The target is a DUF86 domain-containing protein from Cytophagales.

Target sequence: MTAYTQQLEEFIQDVLITIHANIRDLEEKKSFADPEEHDYIDGRLFSYIEMMAVLRASARDAGIDPAAIGL

Starting minibinder sequence: GLSEKEKRARYREIFEEARADRAELLELRRGMVRVTLRAKRALEEAGNDEEARAAIEAEHAEFLKSYRKAMDEIQEGIRERMEAVDRA

Predicted starting complex, target first:
Amino acid sequence: MTAYTQQLEEFIQDVLITIHANIRDLEEKKSFADPEEHDYIDGRLFSYIEMMAVLRASARDAGIDPAAIGL
Amino acid sequence: GLSEKEKRARYREIFEEARADRAELLELRRGMVRVTLRAKRALEEAGNDEEARAAIEAEHAEFLKSYRKAMDEIQEGIRERMEAVDRA
Repeated sequence: MTAYTQQLEEFIQDVLITIHANIRDLEEKKSFADPEEHDYIDGRLFSYIEMMAVLRASARDAGIDPAAIGL
Repeated sequence: GLSEKEKRARYREIFEEARADRAELLELRRGMVRVTLRAKRALEEAGNDEEARAAIEAEHAEFLKSYRKAMDEIQEGIRERMEAVDRA
């Protein structure tokens, strides 16, 4: 295992953890948002959901189980 | 008691005030993943050496315990503030 491969693995996990945290923050914001803000928050959530779907499909295409890497 | 609109404003205020806490939780989650990846690599290098594997697993468990304790303390503080609004 090269240092580059270890760095890349940690980088990928840092990115995924951040994406999940952003989704979690938006879901929490929606729970206390005024009704007028719901469509805006939903729009942001749908963008993340679509991006996660792309990432999961790409992982499967590469022969990687998405669940095994936190997708 | 507080109206629903007033409760939403209080939750928003608590959420925004907890921004540094949420950033710290994110870094703790990153740390937990890093020590887990490093333990996985160490176990691969140890192979069938049962004494080495036991030491690696024990050290990893202590790191996770420390991370979880720090995260639980932060999360409990935020939760207590949110629950006080529920009761208001």

All structures and outcomes here are computed predictions, not experimental measurements.

What is the expected effect of the binder mutation F15N on binding?

Prediction: Expected to diminish binding greatly. In the starting design, F15 rests against target D25, E28, K29 and F32. With asparagine the binder cannot be placed reliably, probably because a small polar side chain cannot cover that surface as the ring does. The starting design remains the incumbent, the best so far, on which each step builds.

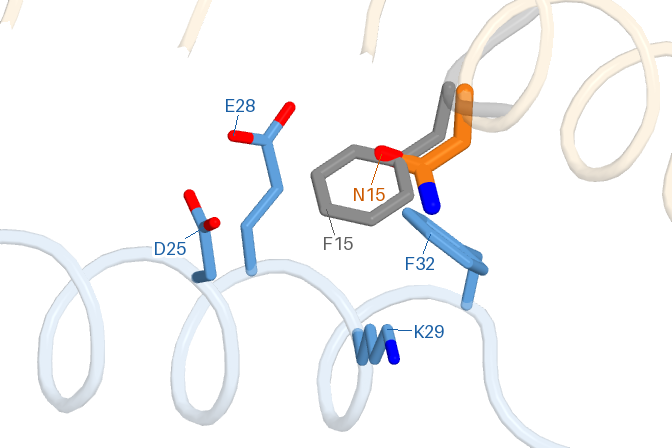
F15N, overlaid on the earlier pose, with the old side chain gray, the new one orange, and target D25, E28, K29 and F32 blue. Throughout, dashed lines are the polar contacts of just the one model drawn; a bond that most other predictions lack is treated as absent in the text.

How does V33L change binding to the target?

Prediction: It sharply erodes modelled binding and is dropped. Leucine lies against target Q13 and I17 just as valine does, and binder R30 even gains a salt bridge to target D14. The contacts do not explain the loss.

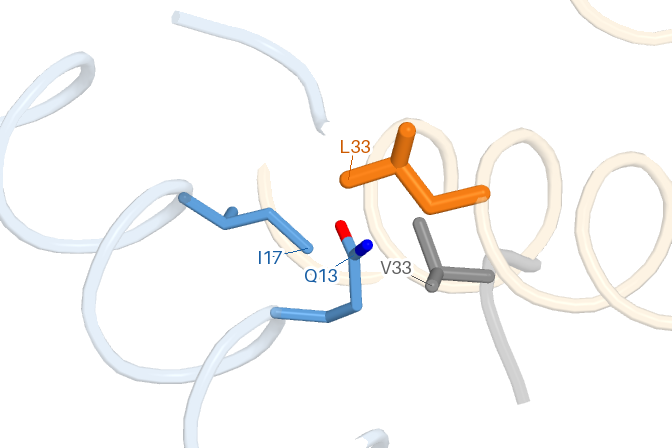
V33L beside target Q13 and I17.

What is the expected binding outcome of R29E?

Prediction: Probably improved binding. Binder R29 holds a positive charge close to target R24. Glutamate forms a salt bridge with that arginine and also touches target I17, so the gain plausibly comes from turning repulsion into attraction. R29E joins the incumbent.

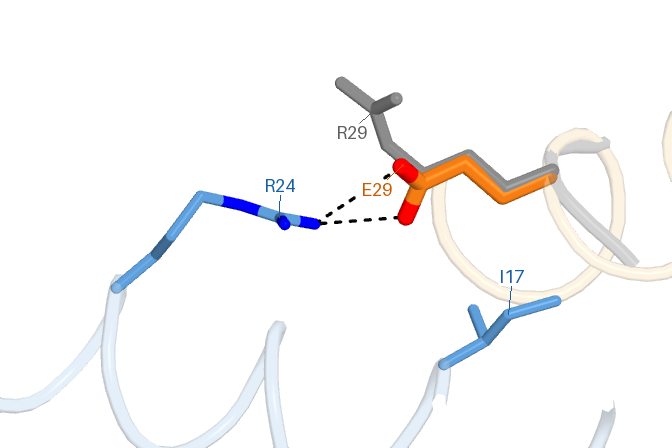
R29E beside target I17 and R24.

How does E29L look for binding?

Prediction: Poor, with computed binding deteriorating severely. No dependable bound arrangement emerges. Leucine might suit the nonpolar target I17, but it cannot replace glutamate's salt bridge to target R24, which suggests that charge matters here. The incumbent keeps E29.

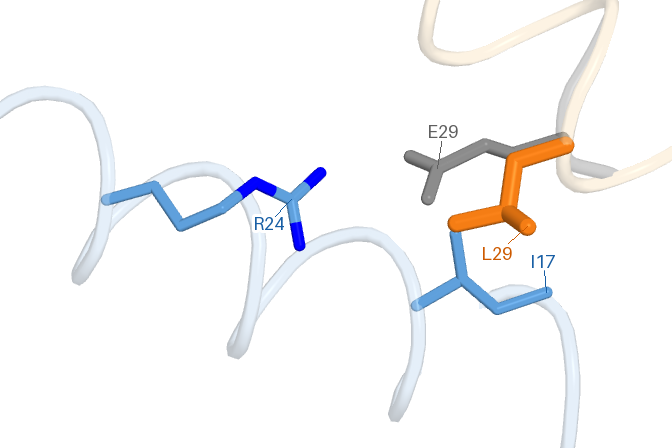
E29L, overlaid on the earlier pose, with target I17 and R24.

Does R41W disrupt the binder's association with the target?

Prediction: No, modelled association is essentially unaffected. Arginine's salt bridges to target E9 and E10 disappear, as does its hydrogen bond to the Q6 backbone. Tryptophan instead lies against target M1, Q6 and E9 and hydrogen bonds to E9, while binder K40 gains a salt bridge to E9 and binder R34 loses contact with E10. Gains and losses seem to cancel, and R41 stays.

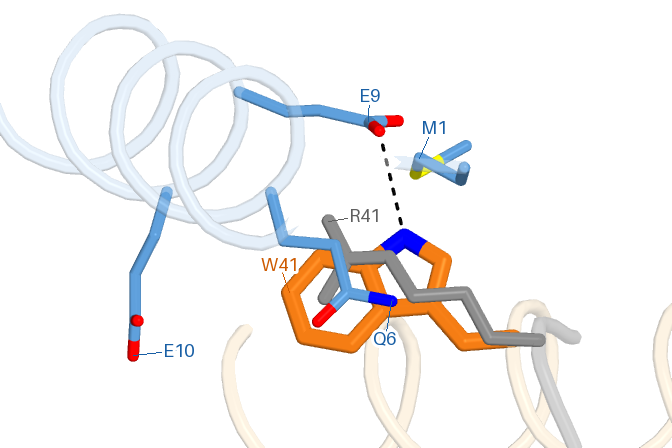
R41W among target M1, Q6, E9 and E10.

Does the Y11I variant retain less affinity for the target than the incumbent?

Prediction: No, its predicted affinity is about the same. Isoleucine meets target F32 as tyrosine does, so this contact apparently needs no aromatic ring on the binder's side. The mutation is not kept.

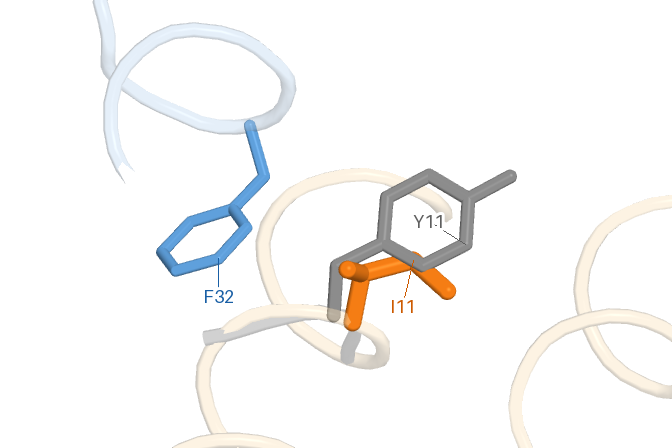
Y11I next to target F32.

What effect is L37N expected to have on binding?

Prediction: Expected to have little effect. Leucine's packing against target E9 and E10 gives way to a hydrogen bond with target Q13. Salt bridges from binder R38 to E10 and binder R41 to E9 are also lost. The new bond may compensate, or those bridges may contribute little. L37 stays.

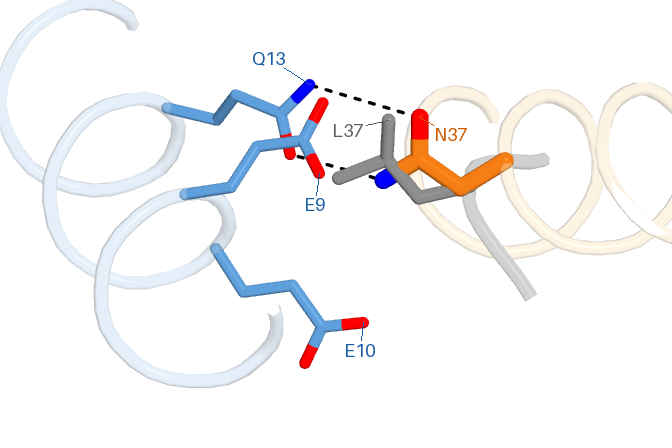
L37N with target E9, E10 and Q13.

How does R12H+F15A change binding?

Prediction: It erodes computed binding heavily and is discarded. Binder R12 loses its salt bridge to target E37, the broad packing of F15 vanishes, and both new residues merely graze target F32. Binder R22 switches from target D25 to E28, and binder R38 releases target E10. The result echoes F15N, although either mutation could contribute.

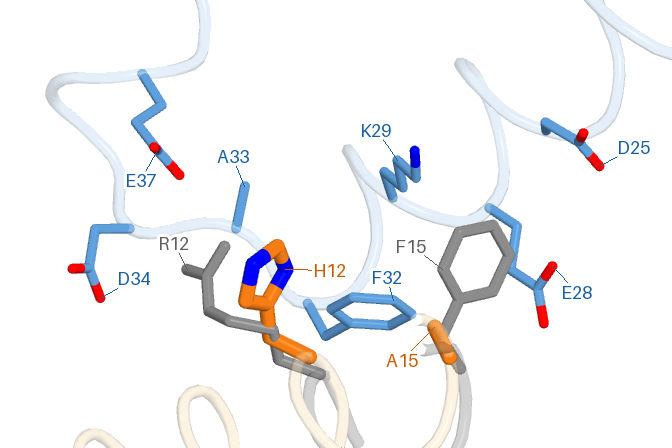
R12H+F15A with target D25, E28, K29, F32, A33, D34 and E37.

What binding outcome is expected from R30K?

Prediction: Probably improved binding. Lysine keeps the positive charge, the packing against target D14 and I17, and the hydrogen bond to target T18. Its slimmer tip may fit more easily, but the contacts reveal no cause. The incumbent now carries R29E+R30K.

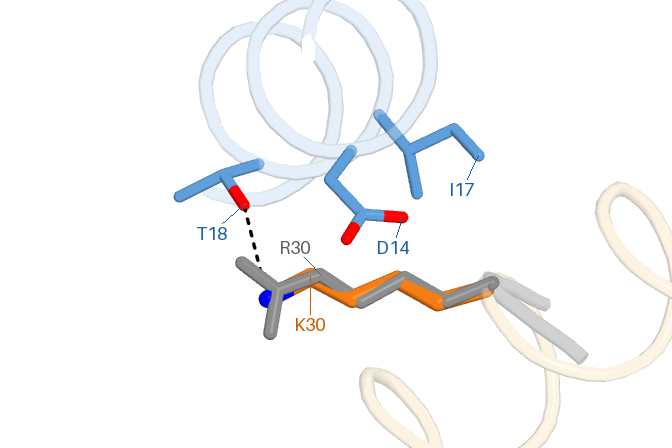
R30K with target D14, I17 and T18.

How does F15Y+K30Y look for binding?

Prediction: Poor, as modelled binding deteriorates. Binder Y30 keeps lysine's contacts, while Y15 still meets target E28, K29 and F32 but no longer D25. Binder R22 and R38 lose their salt bridges to target D25 and E10, and binder L26 leaves target T18. Neither tyrosine can be blamed alone, and neither is kept.

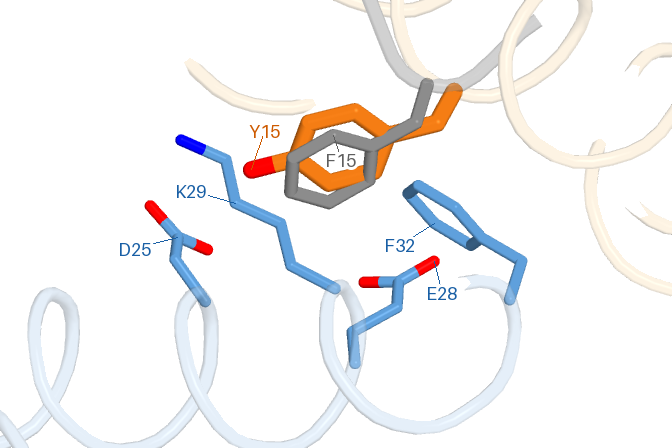
F15Y with target D25, E28, K29 and F32.

Does R8K+E16D disrupt association with the target?

Prediction: No, association is expected to be much the same. Binder K8 still leans on target F32 but lacks arginine's salt bridge to target D34. Binder E16 only brushes target K29, and the shorter aspartate makes no lasting contact. The D34 bridge thus looks dispensable, and the incumbent stands.

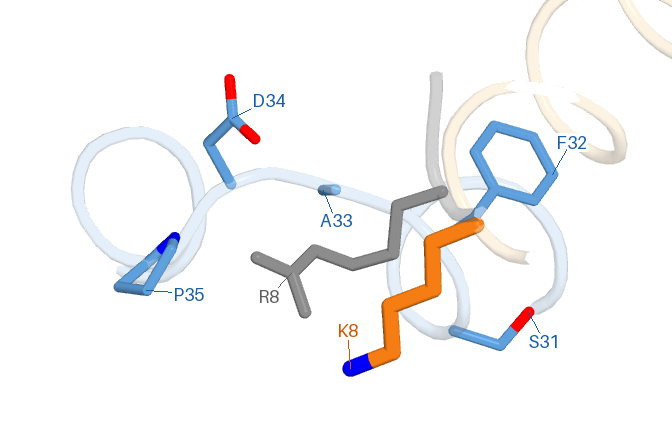
R8K with target S31, F32, A33, D34 and P35.

Does the R8I+M82F variant retain less affinity than the incumbent?

Prediction: Yes, it is predicted to retain far less. Binder I8 keeps contact with target F32 but cannot bridge to D34, while binder R12 gains a hydrogen bond to the F32 backbone. Position 82, on the binder's second helix, only skims target E28 before and after. The previous step loses the same bridge harmlessly, so the contacts leave this drop unexplained. Both mutations are discarded.

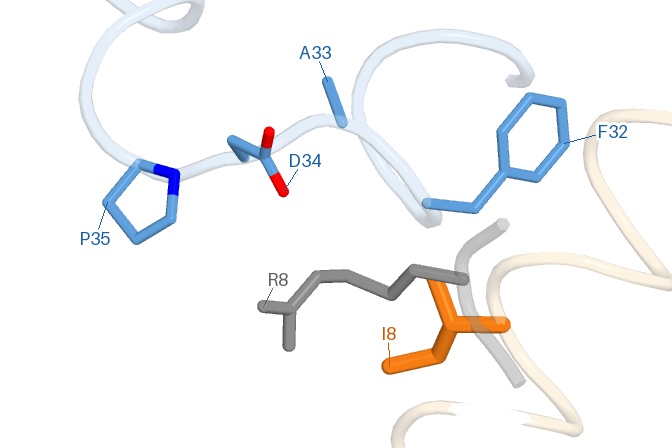
R8I with target F32, A33, D34 and P35.

What is the expected effect of Y11K+V33Y on binding?

Prediction: Expected to make little difference. Binder K11 maintains contact with target F32, presumably through its hydrocarbon stem. Binder Y33 keeps valine's contact with target I17 but not Q13. Since tyrosine is tolerated here, bulk alone seems not to explain V33L. The incumbent is unchanged.

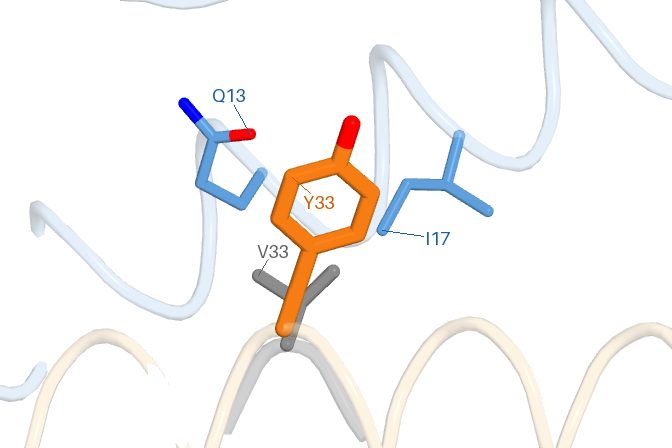
V33Y beside target Q13 and I17.

How does R41N change binding?

Prediction: It leaves computed binding roughly as is. Asparagine touches target M1, giving up arginine's contact with Q6 and salt bridges to E9 and E10, while binder L26 slips off target T18. As with R41W, those bridges appear to add little. R41 stays.

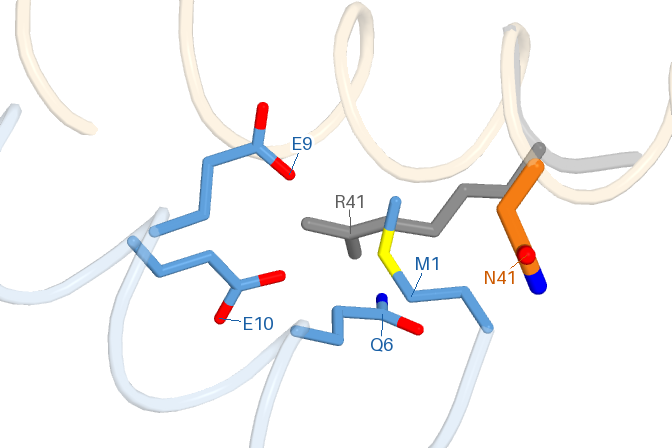
R41N among target M1, Q6, E9 and E10.

What is the likely binding outcome of R38H?

Prediction: Probably unchanged binding. Histidine replaces the salt bridge to target E10 with a hydrogen bond, which may be an adequate polar substitute. Target T18 loses its packing with binder L26 and its hydrogen bond with binder K30, at no evident cost. The incumbent keeps R38.

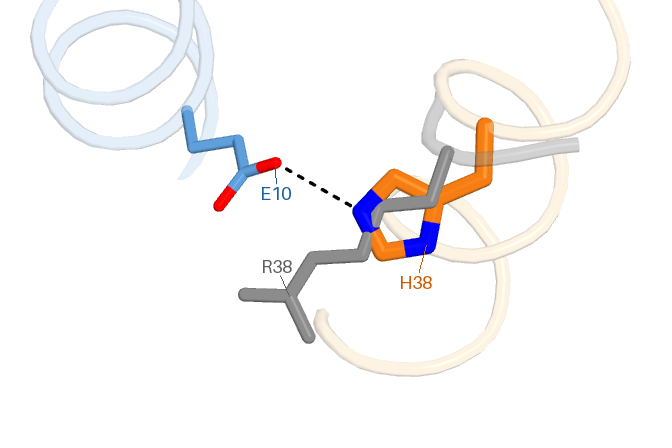
R38H next to target E10.

How does E29W look for binding?

Prediction: Very poor, with a steep fall in modelled binding. Tryptophan still reaches target I17, but the salt bridge to target R24 is gone, and binder L37 loses contact with target E10. Together with E29L, this suggests that hydrophobic packing cannot stand in for the negative charge. E29 stays.

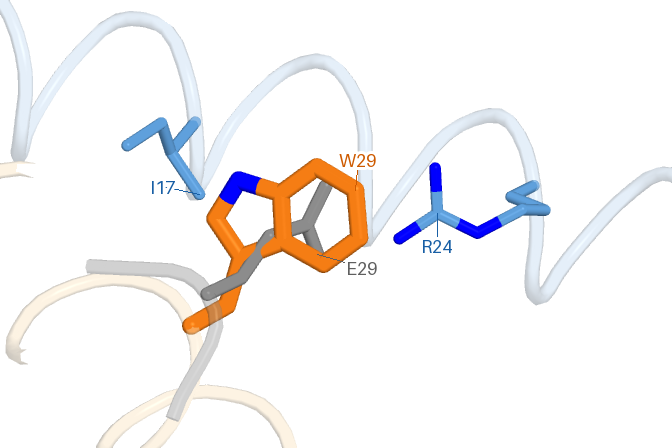
E29W beside target I17 and R24.

Does R22A+R34V disrupt association with the target?

Prediction: Yes, predicted association is badly disrupted, and the binder's placement becomes uncertain. In the incumbent, R22 pairs with target D25, while R34 pairs with target D14 and touches E10. Short nonpolar side chains cannot form these salt bridges, a likely cause, though this step does not show which matters more. Both arginines stay.

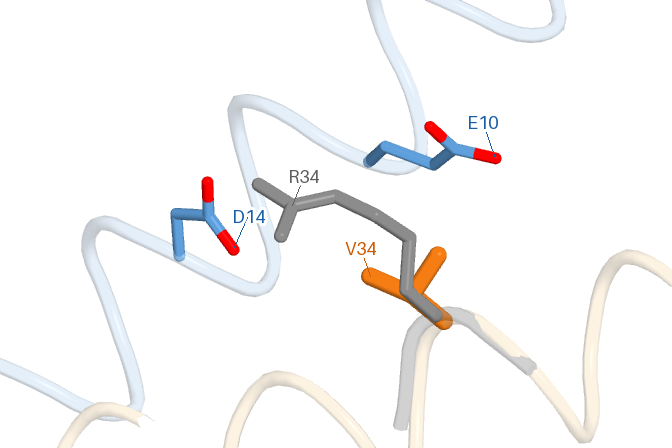
R34V, overlaid on the earlier pose, with target E10 and D14.

Does the Y11K+V33G variant retain less affinity than the incumbent?

Prediction: No, it is predicted to hold more. Binder K11 stays against target F32. Glycine trades valine's packing on target Q13 and I17 for a hydrogen bond from its own backbone to Q13, while binder K30 loses its contacts with target I17 and T18. This variant differs from Y11K+V33Y only at position 33, so glycine outperforms tyrosine there, perhaps by letting Q13 approach the backbone. Y11K is never tested alone, and both mutations are carried forward.

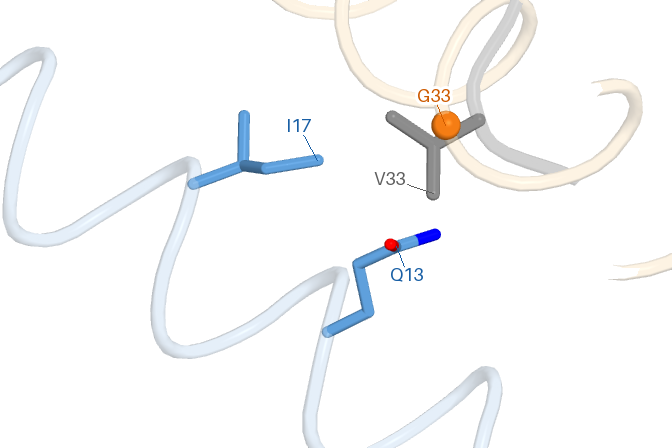
V33G beside target Q13 and I17.

Which design comes out best overall?

Prediction: The design carrying Y11K+R29E+R30K+V33G, which is expected to bind far better than the start and has a confidently modelled interface.

Final sequence: GLSEKEKRARKREIFEEARADRAELLELEKGMGRVTLRAKRALEEAGNDEEARAAIEAEHAEFLKSYRKAMDEIQEGIRERMEAVDRA

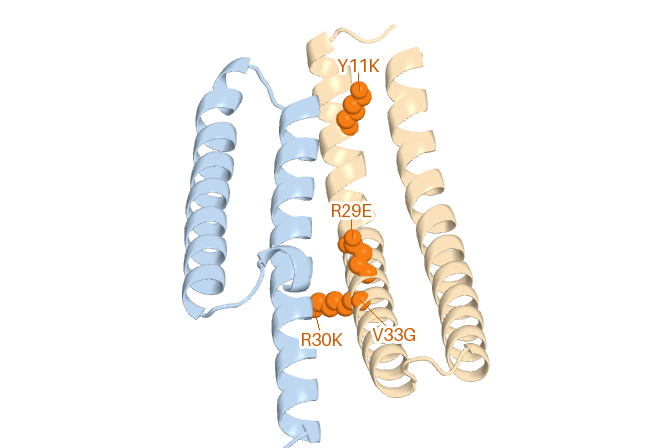
The final complex, with the target pale blue, the binder pale orange, and side chains that differ from the start as orange spheres.

What does this target want from a binder?

The predictions favor a long helix whose charges complement a mostly acidic surface. Binder R22 and R34 meet target D25 and D14, and removing them together is costly. Opposite the basic target R24, binder position 29 does best with glutamate, ahead of arginine, leucine and tryptophan.

They also favor phenylalanine at binder position 15, covering target D25, E28, K29 and F32, with binder R8, K11 and R12 gathered around F32. Near target Q13, D14 and I17, the preferred binder residues are lysine at 30 and glycine at 33, the latter seen only alongside K11. Binder positions 11, 37, 38 and 41 tolerate the substitutions tried, even some that remove salt bridges.

The changes to avoid, according to the predictions, are shrinking binder F15, giving up the negative charge at 29 and placing leucine at 33. The pairs F15Y+K30Y and R8I+M82F are also disfavored, with the share of each mutation unresolved.